Mutating a nanobody against a bacterial cytochrome c

The target was a cytochrome c from Methylococcaceae. The site on it was a mostly helical surface with a neighboring loop, where acidic side chains sat among a few hydrophobic ones.

Target sequence: MFKKILLAGFFFALAGTVTPSHAEVDEDFMQTVEDTHKSLASNLATQTTENAVTDAKLLEGYFAEIEAFFVKKPDAQDGVDWSKKSRELVSQIITTLAANDFEGAQKAHAELGRTCKDCHRKYNDD

Starting nanobody sequence: DVQLVESGGGLVQPGGSLRLSCAASESISSNTALAWYRQGPGEQRELVAVIGPGGLEIYADSVKGRFTISRDNAKNMVYLLMSNLRPEDTAVYYCNRYGRSPWGQGTQVTVSS

Predicted starting complex, target first:
């Protein structure tokens, strides 16, 4: 009597659920992050504000995905903390750009680079 | 090595709609950011829209709410759906990986009555 209910109902009902789409944090993803970080350096140096804001907004999205990756990773609270620091620095870049404070934006961009280096020193994952 | 070919341009009336297509010669990672750019007569090339990892979409202020970027990785395609077109949208439109060169030939969009 109960065999058919246990085998069929629970597993197939869960298999059909829709999950939100999100990026796989892989080597191509990290290359995109690096390329965008380098693009931001160039646009800050030339004071190409709209392009710099676009780069910063892309990085904001990328670090949200990286934080989500580390939240799911066992024993990776430092990865979560570094990802949160990176998001804060990107937010600071956006705010300073809106105020036409390129010196402030360049300082935050440099600290972001150091934060990325610190995280890669521990979590250089291929 | 990856070639991106734009198509779907044409003549359209103000207020009209048009869908541009960009065919990639091979698969492009969903983690590679793709973009549409445009260059109007006598103007510099400007960014129109970006689609990035996780489906992140960023639009130039001039096109927000009127244009939609999308991608179909199974078909190696990127699209730009343009609606409520204005004469100021007249340009050659280019597709590329974000921040990359060289540029393709583009596709002409002309908005005129």
């Amino acid at each position: 009597m109960f065999k058919k209910i246990l085998l069929a109902g629970f597993f197939f009902a869960l298999a059909g659920t829709v999950t939100p789409s999100h990026a796989e944090v892989d080597e191509d993803f990290m290359q995109t992050v690096e390329d965008t970080h380098k693009s931001l350096a160039s646009n800050l140096a030339t004071q190409t504000t709209e392009n710099a804001v676009t780069d910063a907004k892309l990085l904001e999205g990328y670090f949200a995905e990286i934080e989500a990756f580390f939240v799911k990773k066992p024993d990776a609270q430092d990865g979560v903390d570094w990802s949160k620091k990176s998001r804060e620095l990107v937010s600071q870049i956006i705010t300073t750009l809106a105020a036409n404070d390129f010196e402030g934006a360049q300082k935050a961009h440099a600290e972001l680079g150091r934060t990325c280096k610190d995280c890669h020193r521990k979590y250089n994952d291929d | 090595d990856v070639q991106l070919v734009e198509s779907g341009g044409g003549l359209v009336q103000p207020g009209g709609s048009l869908r541009l297509s960009c065919a990639a010669s091979e698969s492009i990672s969903s983690n590679t950011a793709l973009a549409w750019y445009r260059q109007g007569p006598g103007e510099q090339r400007e960014l129109v829209a970006v689609i990035g990892p996780g489906g992140l979409e960023i639009y130039a202020d001039s096109v927000k709410g009127r244009f939609t970027i999308s991608r179909d990785n199974a078909k190696n395609m990127v699209y730009l759906l343009m609606s409520n077109l204005r004469p100021e949208d007249t340009a050659v439109y280019y597709c590329n990986r974000y921040g990359r060169s060289p540029w393709g030939q583009g596709t002409q969009v002309t908005v005129s009555s």

The structures and binding effects described here, however plausible, were computed and not measured.

At the start, the binder's CDR1 loop met target D26, D28 and F29, while CDR2 covered target F29, L58 and Y62. In CDR3, binder Y98 hydrogen-bonded to target D55, and binder R100 formed a salt bridge with target D35. Each trial mutated the working design, meaning the best one so far, and was compared with it.

Trial 1 combined A33W and R100D, and binding was expected to be far weaker. No reliable bound pose emerged. Binder A33 had only grazed target T32 and Y62, but tryptophan may have been too bulky there, and aspartate probably turned attraction to target D35 into repulsion.

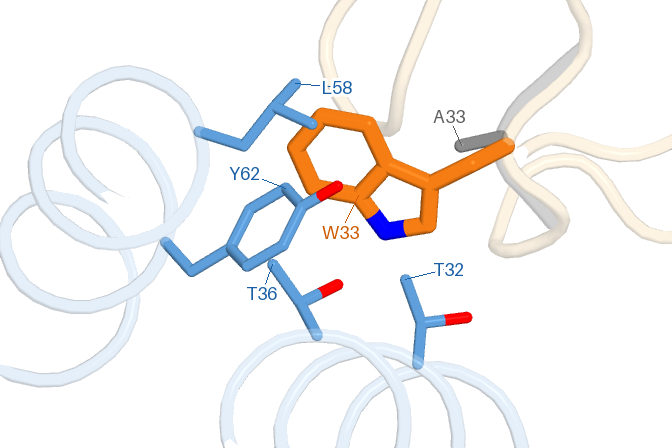
A33W is overlaid on the earlier pose, with the old side chain gray, the new one orange, and target T32, T36, L58 and Y62 blue. In every panel, a dashed line is a polar contact in that particular model; the text goes by what most predictions agree on, which may be fewer bonds.

In trial 2, S29T and P53G made for a much worse predicted binder. It could not be placed with confidence. The serine had hydrogen-bonded to target D28, and the proline had rested against target F29, T32 and Y62. Glycine plausibly emptied that patch and loosened the loop.

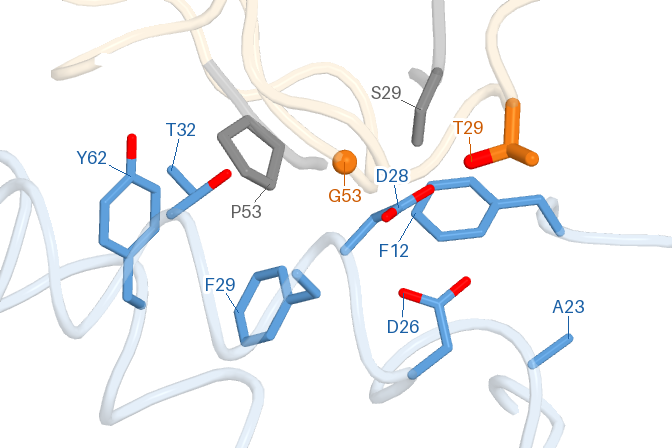
P53G and S29T are shown with target D28, F29, T32 and Y62.

When trial 3 applied P53M and L56R, modelled binding weakened. Methionine kept the proline's partners, but arginine lost the leucine's packing against target L58 and Y62. Its charge probably suited neither that hydrophobic surface nor nearby target K57.

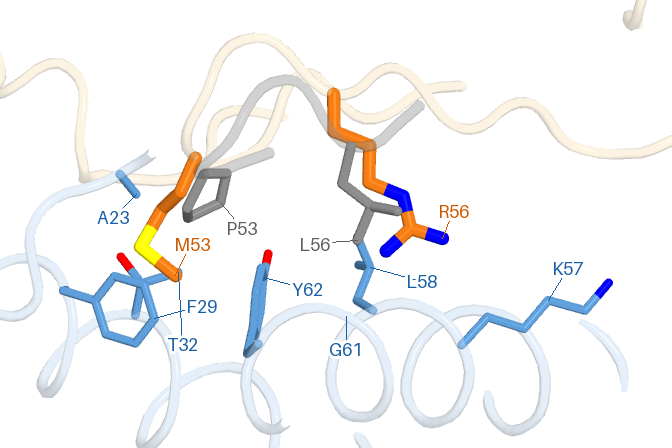
P53M and L56R appear with target F29, K57, L58 and Y62.

In trial 4, G54D and Y98E sharply reduced predicted binding. The model found no dependable pose. Binder G54 had only brushed target A23, whereas Y98 had engaged target D55 and L58. Both mutations added negative charge, which this acidic site may have repelled.

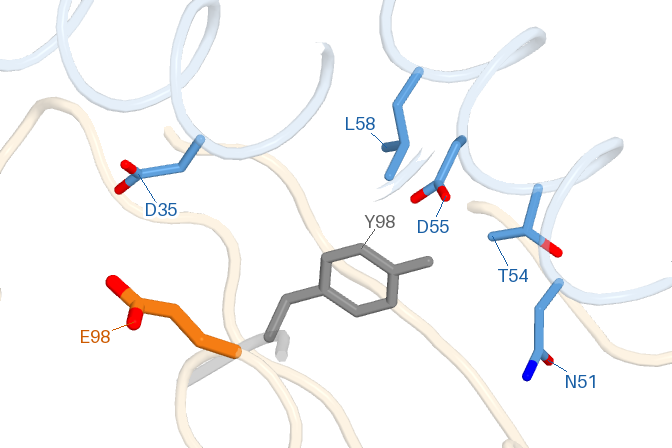
Y98E is overlaid on the earlier pose beside target D35, D55 and L58.

Once trial 5 introduced A33R and Y98D, the nanobody became a weaker binder in the model. The pose shifted, and the arginine bridged to target D55 and hydrogen-bonded to target T36 and S39. However, binder D98 sat against the like-charged target D35, and binder R100 lost its salt bridge, apparently outweighing those gains.

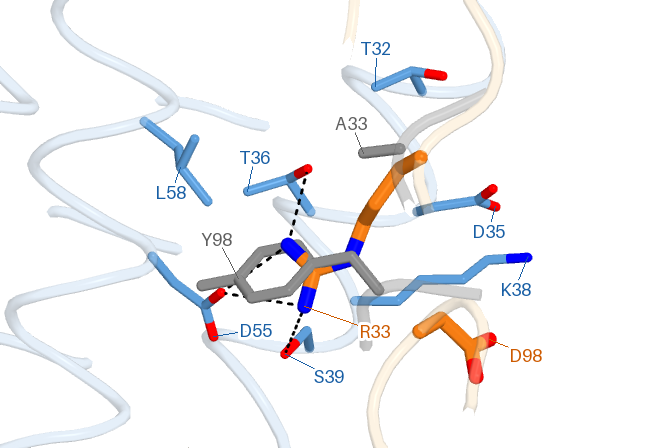
Y98D and A33R are shown with target D35, S39 and D55, the old binder overlaid on the new pose.

With N31I and I58H in trial 6, predicted affinity stayed about where it was. Binder N31 had hydrogen-bonded to target E24, D26 and T32. In a shifted pose, isoleucine instead lay against target E24, V25, F29 and E65, while the histidine left target L58 and hydrogen-bonded to target T54. Gains and losses seemed to cancel, and neither mutation was kept.

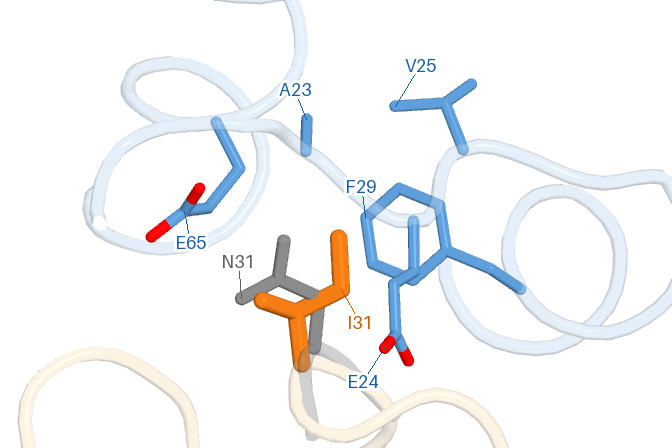
N31I is shown with target E24, V25, F29 and E65, the old binder overlaid on the new pose.

For trial 7's A33P and Y98L variant, expected binding was far weaker. Proline pressed against target T32, and leucine still reached target L58 but could not hydrogen-bond to target D55. Binder S29 and N31 also let go of target D28, perhaps because proline distorted CDR1.

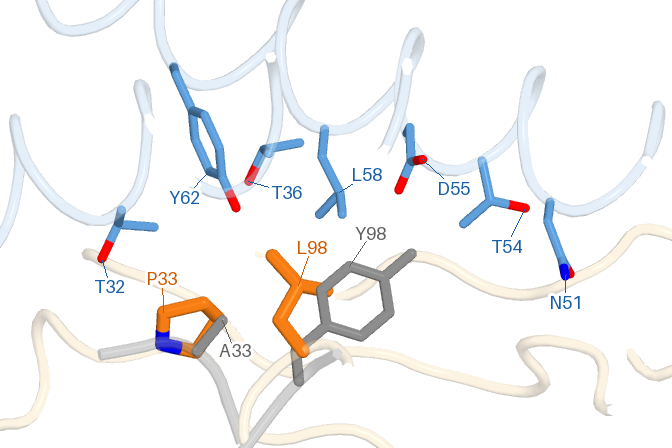
Y98L and A33P appear with target T32, D55 and L58.

In trial 8, G54M and Y98W made for a much worse modelled binder. No convincing pose remained to explain why. Both side chains grew, so crowding was possible, and tryptophan lacked the tyrosine's hydroxyl to offer target D55.

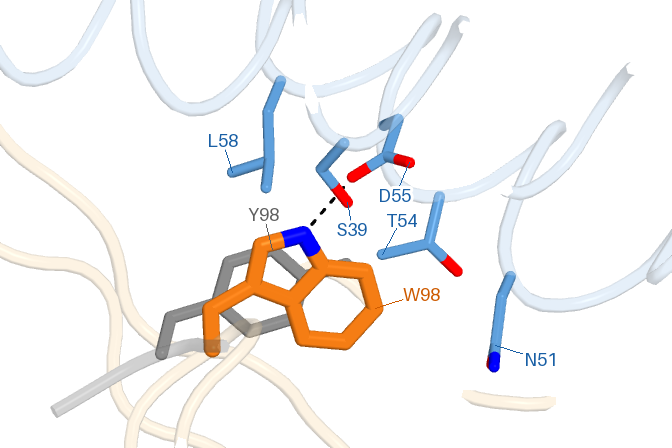
Y98W is shown with target S39, D55 and L58.

When trial 9 applied S29T and T32S, binding was predicted to weaken. The pose moved: binder residue 29 left target D28, residue 32 lost its faint contact, and N31 lost its hydrogen bonds to target D26 and T32. New salt bridges from binder R97 and R100 to target D28 apparently did not compensate.

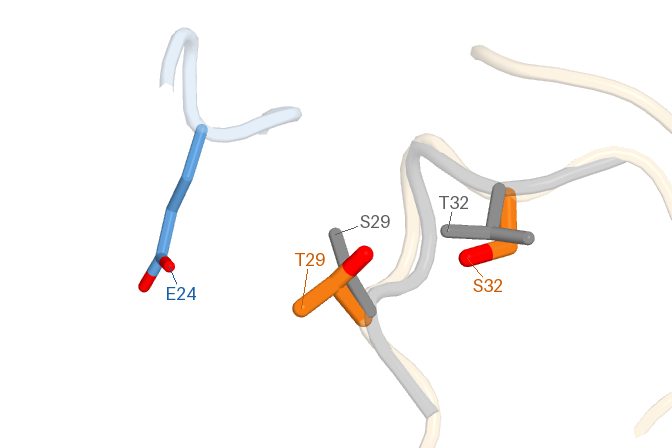
S29T and T32S are shown with target E24, the old binder overlaid on the new pose.

In trial 10, T32I and E57T boosted predicted binding. The threonine at binder position 32 had hardly reached the target, whereas isoleucine packed against target D28. Binder position 57 made no lasting contact either way, though shedding a negative charge may have helped near an acidic surface. Both mutations entered the working design.

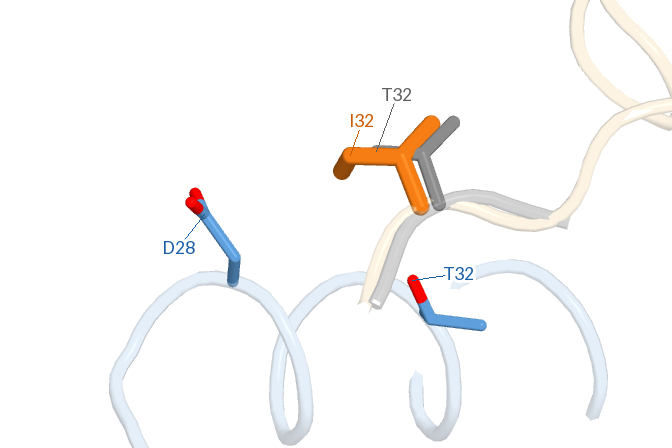
T32I appears with target D28 and T32.

Once trial 11 introduced R100K and S101G, the nanobody became a tighter predicted binder. Lysine kept the salt bridge to target D35, and binder position 101 still had no stable partner, so the contacts did not explain the gain. Both mutations were carried forward.

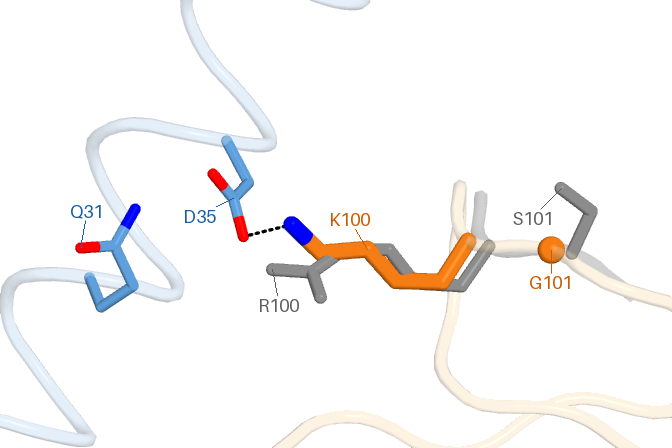
R100K and S101G are shown with target Q31 and D35.

With S29R and I32F in trial 12, computed affinity fell steeply. Arginine added a salt bridge to target D28, but phenylalanine lost the isoleucine's packing there and only skimmed target T32. A close fit may have mattered more than an extra charge pair.

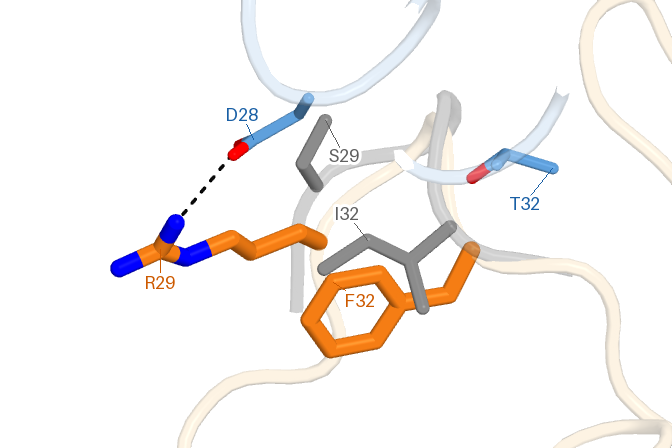
S29R and I32F appear with target D28 and T32.

For trial 13's G54T and I58M variant, binding was expected to be weaker. Threonine gained contacts with target H22 and E65, and methionine kept the isoleucine's partners, target T54, K57 and L58. These contacts left the decline unexplained, though CDR2 may have needed glycine's backbone freedom.

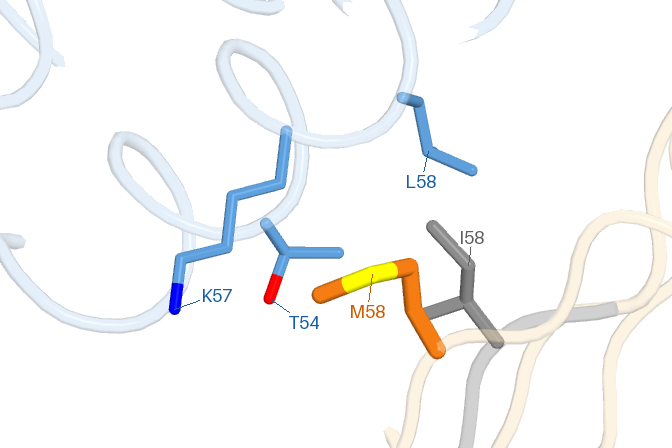
I58M is shown with target T54, K57 and L58.

In trial 14, S29A and K100N made for a far worse predicted binder. Alanine scarcely reached target D28, where serine had packed, and neutral asparagine lost the salt bridge to target D35. Binder L56 also slipped off target Y62. The missing positive charge was a likely contributor.

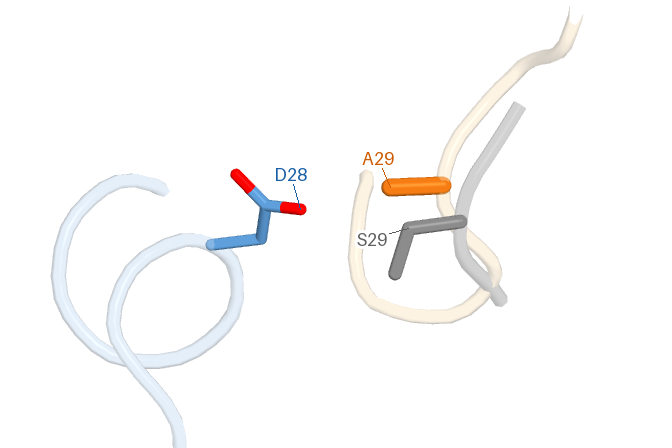
S29A appears beside target D28.

When trial 15 applied N31Y and I32T, modelled binding weakened greatly. Tyrosine leaned on target D26 and F29 but made none of the asparagine's hydrogen bonds, and the return to threonine gave up packing against target D28. CDR1 thus seemed to lose both polar anchoring and fit.

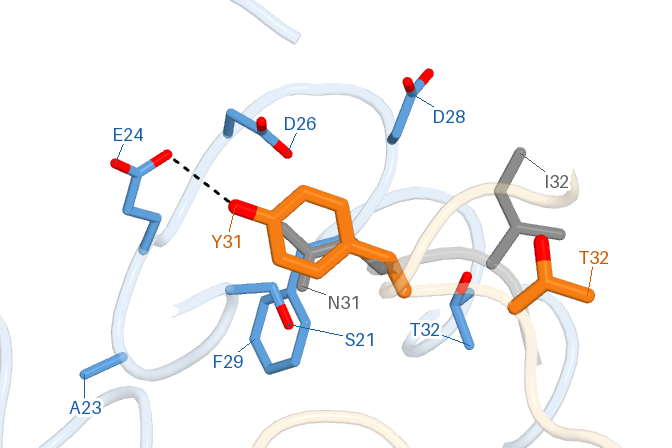
N31Y and I32T are shown with target E24, D26, D28 and F29.

In trial 16, L56F and I58W greatly reduced computed binding. Phenylalanine kept target L58 and Y62 and added G61, while tryptophan kept target T54 and L58 but lost K57. Binder D61 also lost a backbone hydrogen bond to target E50. These modest changes hardly explained the drop, though two large rings may have fitted poorly against the helix.

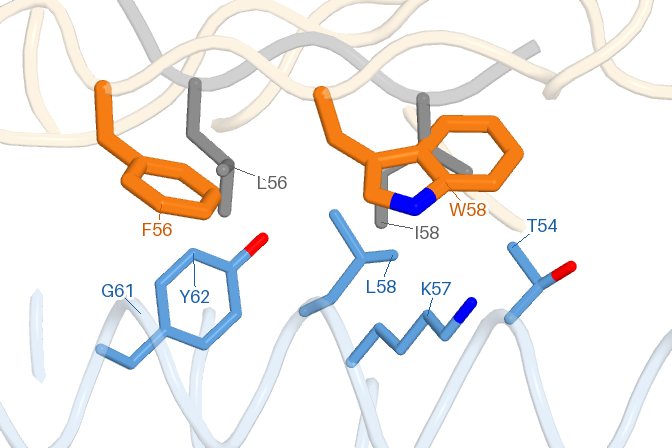
L56F and I58W appear with target T54, K57, L58 and Y62.

Once trial 17 introduced L56N and Y98F, the nanobody became a far weaker binder in the model. Polar asparagine gave up the packing against target L58 and Y62. Phenylalanine still met target L58 but, without a hydroxyl, lost the hydrogen bond to target D55. Either loss could have been responsible.

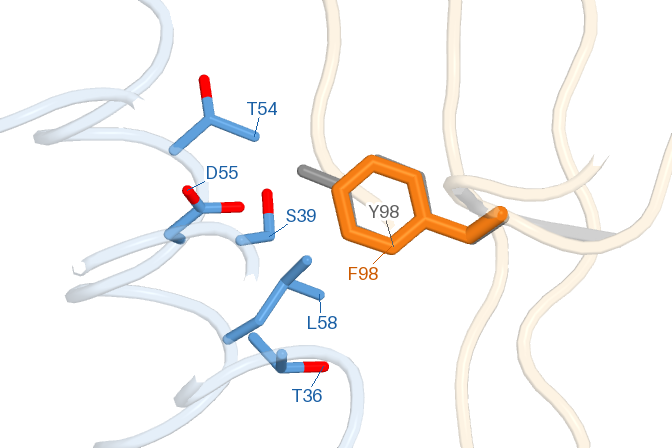
Y98F is shown with target T54, D55 and L58.

With I58V and G99T in trial 18, predicted affinity rose. The smaller valine retained target T54, K57 and L58, and threonine lightly touched target D35 and S39, where glycine had made no stable contact. The contacts gave no clear cause, and both mutations were kept.

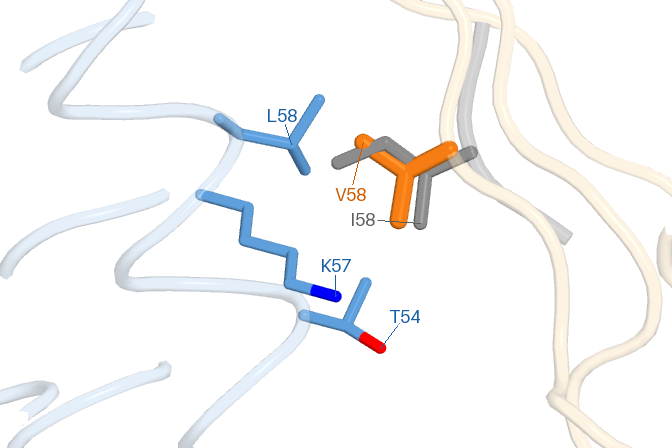
I58V appears with target T54, K57 and L58.

The best design overall carried T32I, E57T, I58V, G99T, R100K and S101G. It was predicted to bind far better than the starting nanobody, with a confidently modelled interface.

Final sequence: DVQLVESGGGLVQPGGSLRLSCAASESISSNIALAWYRQGPGEQRELVAVIGPGGLTVYADSVKGRFTISRDNAKNMVYLLMSNLRPEDTAVYYCNRYTKGPWGQGTQVTVSS

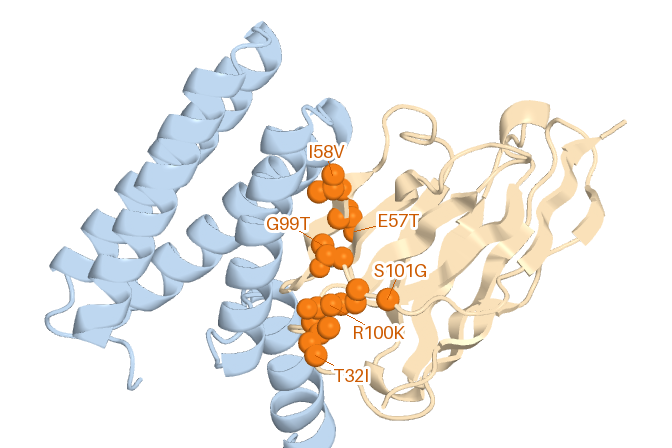
The final complex shows the target in pale blue and the binder in pale orange, with side chains changed from the start as orange spheres.

Because mutations came in pairs, lessons about single positions remain inferences. In the binder's CDR1, the predictions favored serine at 29 and isoleucine at 32 against target D28, with asparagine at 31 hydrogen-bonding to the target's loop, although isoleucine at 31 was tolerated alongside I58H. In CDR2 they favored glycine at 54 and compact nonpolar side chains, P53, L56 and V58, over target F29, L58 and Y62. In CDR3 they favored tyrosine at 98 for target D55 and a positive charge at 100 for target D35. They argued against adding acidic residues facing this site, putting aromatic rings at binder positions 31 to 33, 56 or 58, making position 56 polar, or replacing Y98.